The target is a zinc-ribbon domain-containing protein from Eubacteriales.

Target sequence: MSRPMEVIESHECKVLEKYNASLKKQQIAVQQLSDLHWYWVRWSEKHGNTADGIAYCPYCGHKL

Starting nanobody, numbered sequentially along the chain: EVQLVESGGGLVQPGGSLRLSCAASGFTFSRSLMGWFRQAPGQEREFVAWISGSGRNTHYSDSAKGRFTISRDNAKNTVYLQMNSLKPEDTGVYFCAKEWVDVDNGDWTYSWGQGTQVTVSS

Backbone model:
Amino acid sequence: MSRPMEVIESHECKVLEKYNASLKKQQIAVQQLSDLHWYWVRWSEKHGNTADGIAYCPYCGHKL
Amino acid sequence: EVQLVESGGGLVQPGGSLRLSCAASGFTFSRSLMGWFRQAPGQEREFVAWISGSGRNTHYSDSAKGRFTISRDNAKNTVYLQMNSLKPEDTGVYFCAKEWVDVDNGDWTYSWGQGTQVTVSS
Repeated sequence: MSRPMEVIESHECKVLEKYNASLKKQQIAVQQLSDLHWYWVRWSEKHGNTADGIAYCPYCGHKL
Repeated sequence: EVQLVESGGGLVQPGGSLRLSCAASGFTFSRSLMGWFRQAPGQEREFVAWISGSGRNTHYSDSAKGRFTISRDNAKNTVYLQMNSLKPEDTGVYFCAKEWVDVDNGDWTYSWGQGTQVTVSS
């Protein structure tokens, strides 16, 4: 059963923006959801869509 | 239920300005990141701008930077898009958006309004 959660905040940084600019569609994000946790949301050919809870931006290292 | 209603579109000459509004209901608006997307005929919807629930953080597409301003009024449950220096390339249907993430499969989904038409033509 799917569990859609609202996005409440989106972290933006130059490294993340540069990665997304090289893709034809947005395939990565660092976003705070309604449970107040931050997630690394991404798509890849090998693993498909994935969302993992994180505490630091994997691109710029900023503490979330 | 989530309802988003856009307004303020119209026909405008190049160089002109429009202010779009999106009235929101059915959720805690002040906590929600809100956005604007646009769609030209035969094209996919493209991102224009996001604004955080508090209004302190914003982000714009390359095509919107310097010309468009996203803002919100949490007392009125309304998000705005001020569009200046409009070009024919800005023509399209503009949608207010609320973003959702399904954490089990990593998918983005959106709640959309009906859209408001913006036409920039001489």

All structures and binding effects here are computed predictions, not measurements.

The first candidate carries Val103→Ile in the binder's CDR3 loop, where valine rests against target Arg3, Met5 and Tyr39. Predicted binding is on par with the starting design, which remains the reference. Isoleucine keeps the Met5 and Tyr39 contacts but leaves Arg3, so its extra carbon seems to buy nothing.

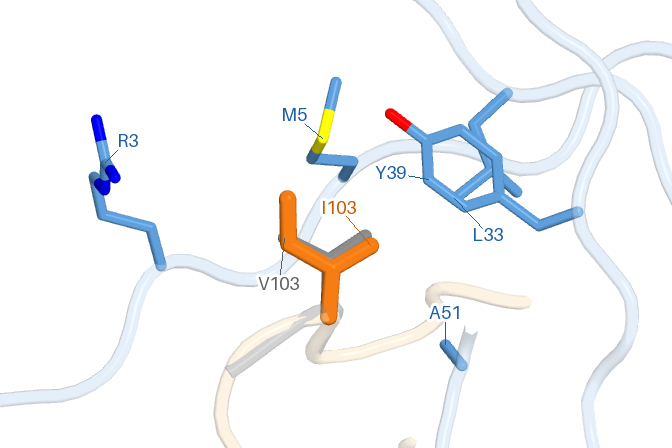
Val103→Ile near target Arg3, Met5 and Tyr39, with the old side chain gray, the new one orange and target residues blue. These views use one predicted model apiece and draw its polar contacts as dashes; the text goes by what most predictions agree on, which may be fewer bonds.

In CDR2, binder His59 lies against target Glu12 and Glu17. Introduce His59→Tyr and the prediction is a decline in binding. No reliable bound structure emerges, so we can only suppose that the larger ring fits poorly beside these glutamates.

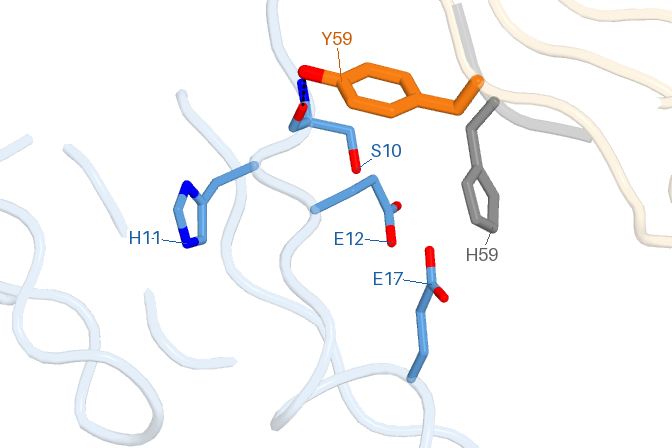
His59→Tyr with target Ser10, His11, Glu12 and Glu17.

Val103→Asp puts a charge where the binder touches target Arg3, Met5 and Tyr39. Once this edit is made, the binder is expected to grip more loosely than the reference. Its placement is uncertain, but a carboxylate is plausibly a poor partner for methionine and an aromatic ring, even with arginine nearby.

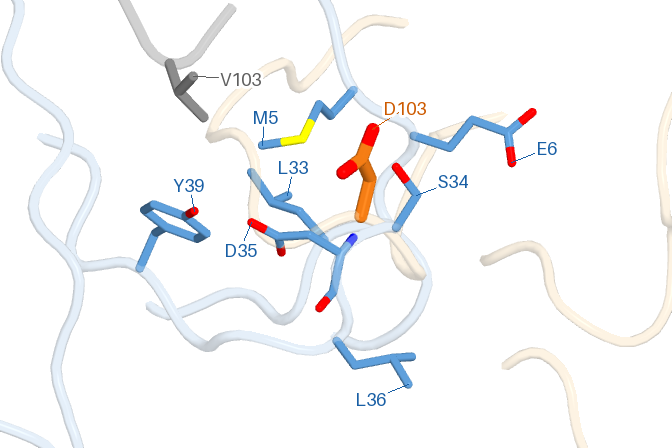
Val103→Asp laid onto the reference pose, near target Met5, Leu33 and Tyr39.

Next comes Glu99→Arg in CDR3. The glutamate touches target Val7, pairs with its backbone and hydrogen-bonds to target Gln31. This candidate is predicted to bind far more tightly and becomes the reference. Arginine keeps the Val7 interactions without the Gln31 bond. Elsewhere, binder His59 gains a hydrogen bond to target Glu12, while binder Asp107 and Trp108 lose contacts. These changes do not readily explain so large a gain.

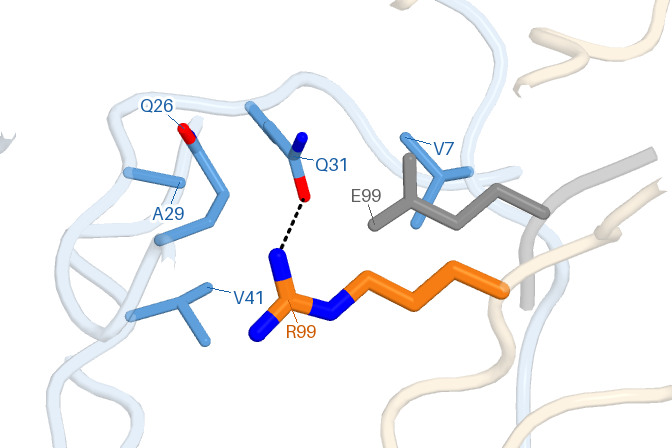
Glu99→Arg with target Val7, Gln26 and Gln31.

Binder Asp104, also in CDR3, only grazes target Met1 and Arg3 in this reference. Introduce Asp104→Tyr and computed binding improves, so the edit is carried forward. The tyrosine finds no lasting partner, although binder Arg99 gains a hydrogen bond to the backbone of target Gln26. The benefit may be indirect, or may come from removing a negative charge.

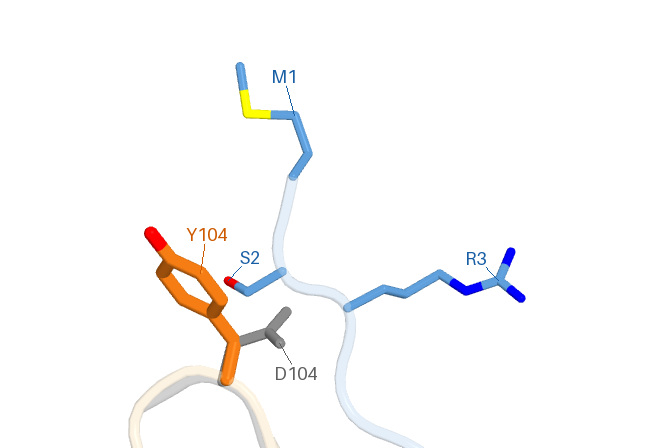
Asp104→Tyr beside target Met1, Ser2 and Arg3.

Val103→Ile is now tried on this reference, whose valine touches target Met5 and Tyr39. With the edit made, the modelled grip is looser. Isoleucine keeps both partners and adds target Ala51, a reminder that an added contact need not mean a better fit.

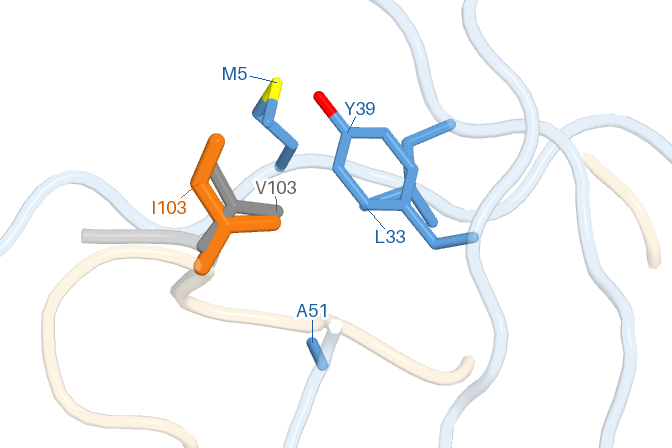
Val103→Ile among target Met5, Leu33, Tyr39 and Ala51.

Arg99→Glu replaces an arginine that now touches target Val7 and hydrogen-bonds to target Gln31 and the Gln26 backbone. Predicted binding is far looser than for the reference. Glutamate engages Val7 and Gln31 but not Gln26, and binder framework residues Glu44, Glu46 and Phe47 lose their contacts with target Lys24 and Lys25. In this background, arginine may help hold that stretch of the target against the binder.

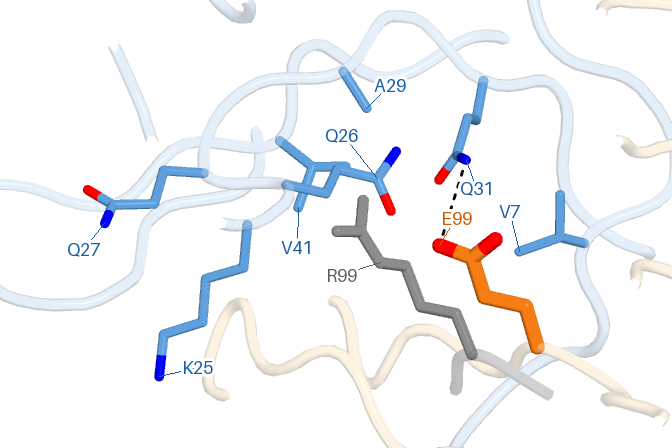
Arg99→Glu with target Val7, Lys25, Gln26 and Gln31.

Binder His59 sits against target Glu12 and Glu17, hydrogen-bonding to the former. Introduce His59→Arg and what you get is a predicted drop in binding. Arginine forms a salt bridge with Glu12 and reaches target Asn20, but leaves Glu17, while binder Arg99 loses its bond to target Gln31. Complementary charge apparently cannot replace the fit of the compact ring.

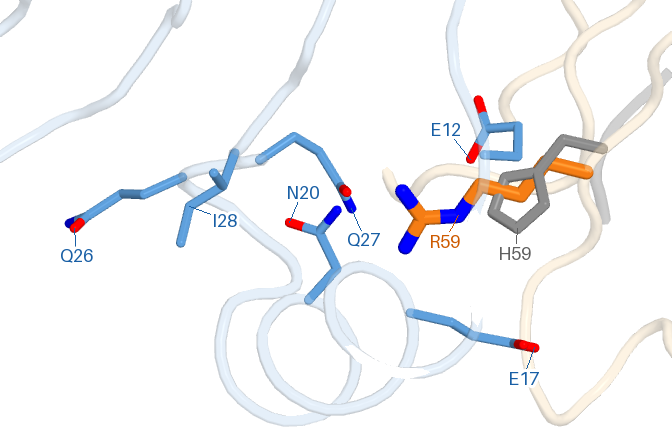
His59→Arg near target Glu12, Glu17 and Asn20.

Asp102→Trp alters a CDR3 residue that hydrogen-bonds to target Ser2 and touches target Pro4. Once it is made, the binder is expected to hold far more loosely than the reference. The complex cannot be modelled with confidence. A bulky indole probably fits badly where a short hydrogen-bond acceptor meets the target's N-terminus.

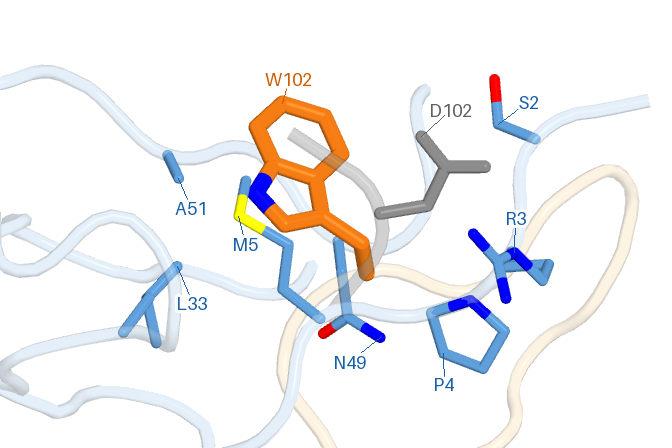
Asp102→Trp with target Ser2, Arg3, Pro4 and Met5.

Trp108→Gln removes a CDR3 ring that contacts target Gln27, Val41, Arg42, Trp43 and Asn49. Computed binding is about level with the reference, which stays unchanged. Glutamine retains Val41 and hydrogen-bonds to the Arg42 backbone, while binder Trp100 gains contact with target Met5. These interactions may offset the lost packing.

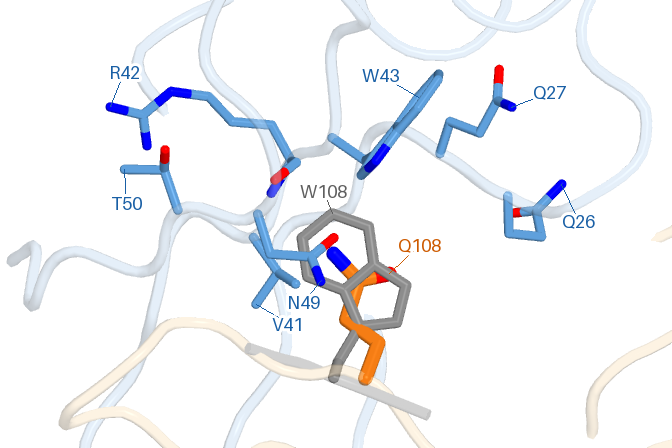
Trp108→Gln near target Gln27, Val41, Arg42 and Trp43.

His59→Ala trims the binder ring that meets target Glu12 and Glu17 to a methyl group. Introduce it and predicted binding declines. Alanine still touches Glu12, but loses the hydrogen bond to it and the contact with Glu17. Taken with tyrosine and arginine, this suggests that histidine's particular size and polarity suit the site.

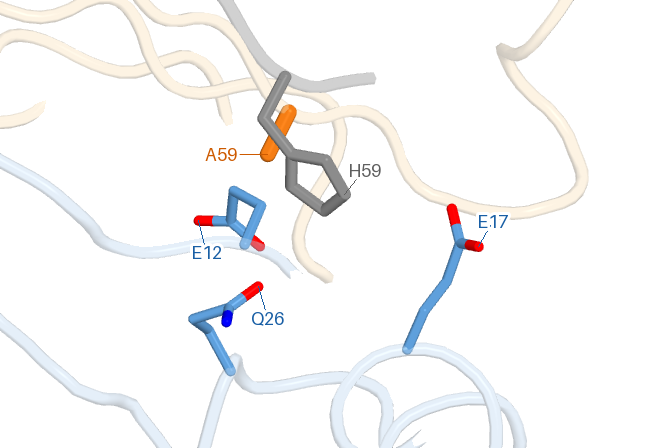
His59→Ala beside target Glu12 and Glu17.

The next candidate combines Arg99→Glu, Val103→Ile and Trp108→Arg. In the reference, the arginine meets target Val7, Gln26 and Gln31, the valine meets target Met5 and Tyr39, and the tryptophan spans target Gln27, Val41 to Trp43, and Asn49. Once all three edits are made, the binder is predicted to grip more tightly, and it becomes the reference.

Binder Glu99 bonds to target Gln31 and the Val7 backbone. Binder Ile103 keeps valine's partners and adds packing and a backbone hydrogen bond with target Arg3. Binder Arg108 lies along target Gln26 and Val41 and bonds to the Gln27 backbone. Binder Trp50 also engages target Ser10 and Glu12, while the framework releases target Lys24 and Lys25. Since the first two edits each lowered predicted binding alone on the same reference, their effects seem to depend on context. Perhaps Arg108 takes over near Gln26 from the former Arg99, but the gain belongs to the combination.

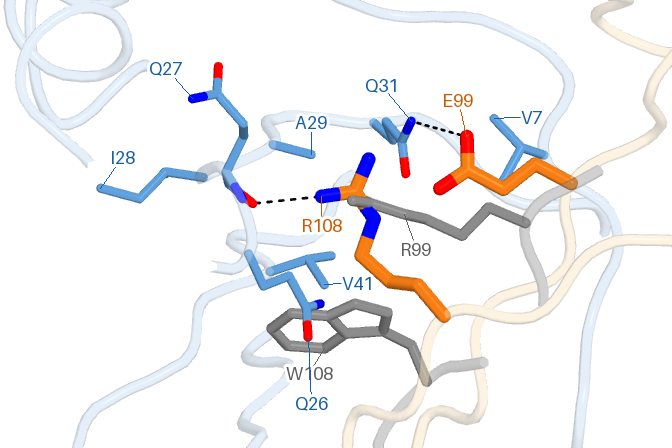
Trp108→Arg and Arg99→Glu with target Val7, Gln26, Gln27, Gln31 and Val41.

Glu99→Asp shortens the binder side chain that touches target Val7 and reaches target Gln31. The candidate is modelled as looser than the reference. Aspartate preserves the Val7 interactions but loses the Gln31 bond, and binder Trp50 loses its bond to target Glu12. With charge unchanged, reach is the likely issue.

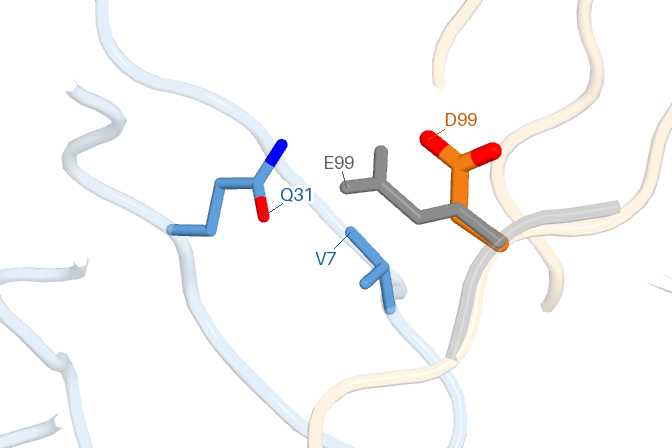
Glu99→Asp with target Val7 and Gln31.

Another combination is Leu33→Asp, Tyr104→Asp and Arg108→Glu. Binder Leu33, in CDR1, covers target Val7 through Ser10; binder Tyr104 now rests on target Met1 through Arg3; and binder Arg108 meets target Gln26, Gln27 and Val41. Introduce these edits and computed binding falls steeply. No dependable pose is found. The added carboxylates may spoil packing and repel the target's acidic residues, but no single edit can be blamed.

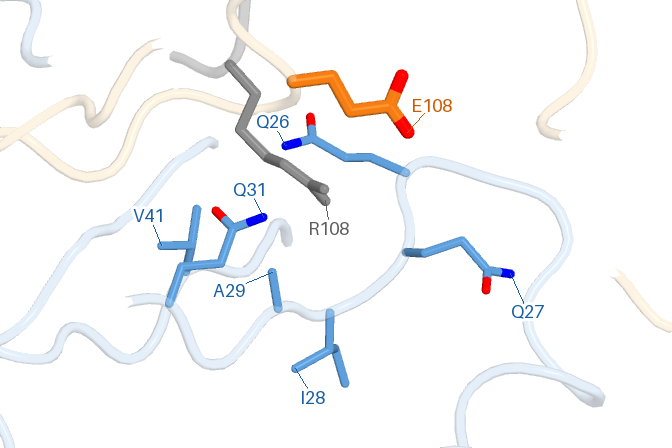
Arg108→Glu laid onto the reference pose, near target Gln26, Gln27 and Val41.

Leu33→Met changes only the binder residue that covers target Val7 through Ser10 and pairs with the Val7 backbone. With this edit made, the expected grip is about as tight as before, and the reference keeps leucine. Methionine reproduces the same contacts, suggesting that another hydrophobic chain of similar size serves equally well.

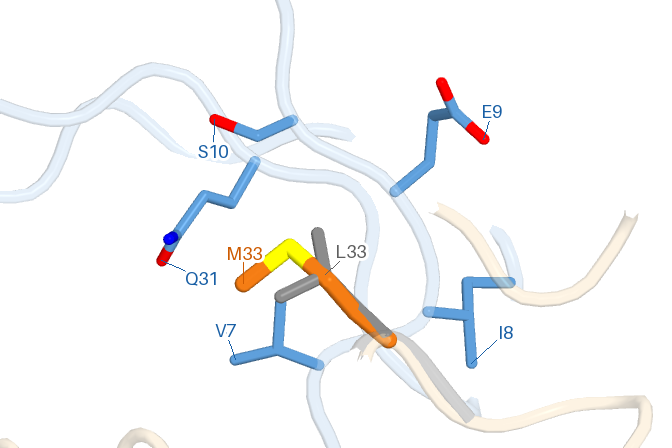
Binder Leu33→Met along target Val7, Ile8, Glu9 and Ser10.

Arg108→His exchanges the binder side chain that touches target Gln26 and Val41 and bonds to the Gln27 backbone. The prediction is a far looser binder than the reference. Histidine keeps Val41 and bonds to target Gln31, but loses Gln26 and Gln27, and binder Trp50 no longer bonds to target Glu12. Arginine's length, and perhaps its charge, appear important alongside binder Glu99.

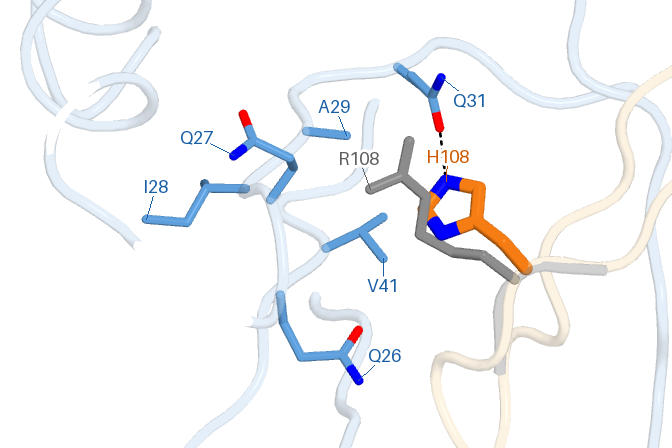
Arg108→His with target Gln26, Gln27, Gln31 and Val41.

Binder Lys98, in CDR3, lies against target Glu6 and forms a salt bridge with it. Introduce Lys98→Thr and modelled binding weakens. Threonine and binder Ser32 both hydrogen-bond to Glu6, while binder Ile103 loses its hold on target Arg3. Neutral hydrogen bonds seem an incomplete substitute for the charge pair.

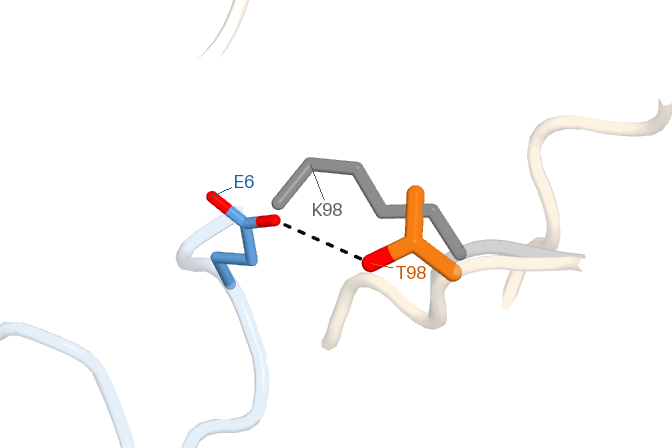
Lys98→Thr beside target Glu6.

The best design overall is the candidate that combined Arg99→Glu, Val103→Ile and Trp108→Arg. With position 99 back at glutamate, it differs from the start by Val103→Ile, Asp104→Tyr and Trp108→Arg. It is predicted to bind far better than the start, with moderate confidence in the modelled interface.

Final sequence: EVQLVESGGGLVQPGGSLRLSCAASGFTFSRSLMGWFRQAPGQEREFVAWISGSGRNTHYSDSAKGRFTISRDNAKNTVYLQMNSLKPEDTGVYFCAKEWVDIYNGDRTYSWGQGTQVTVSS

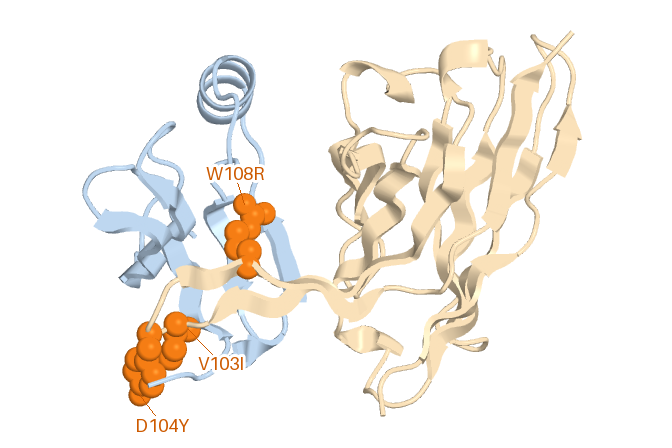
The final complex, with the target pale blue, the binder pale orange and side chains that differ from the start as orange spheres.

The predictions favor a binder that pairs its backbone with the target's N-terminal segment, through binder positions 33 and 99 at target Val7, 101 at target Met5 and 103 at target Arg3. Around this they favor leucine or methionine at 33, histidine at 59 facing target Glu12, lysine at 98 for target Glu6, aspartate at 102 for target Ser2, and tyrosine over aspartate at 104. Position 103 suits a branched hydrophobic residue against target Met5 and Tyr39, with the choice of valine or isoleucine depending on the rest of the loop.

Binder positions 99 and 108 are best chosen together: the favored designs place an arginine from one of them near target Gln26, and glutamate at 99 reaches target Gln31 where aspartate does not. The predictions argue against tryptophan at 102, aspartate at 103, acids placed together at 33, 104 and 108, histidine in place of binder Arg108, and giving up binder His59 or the Lys98 salt bridge.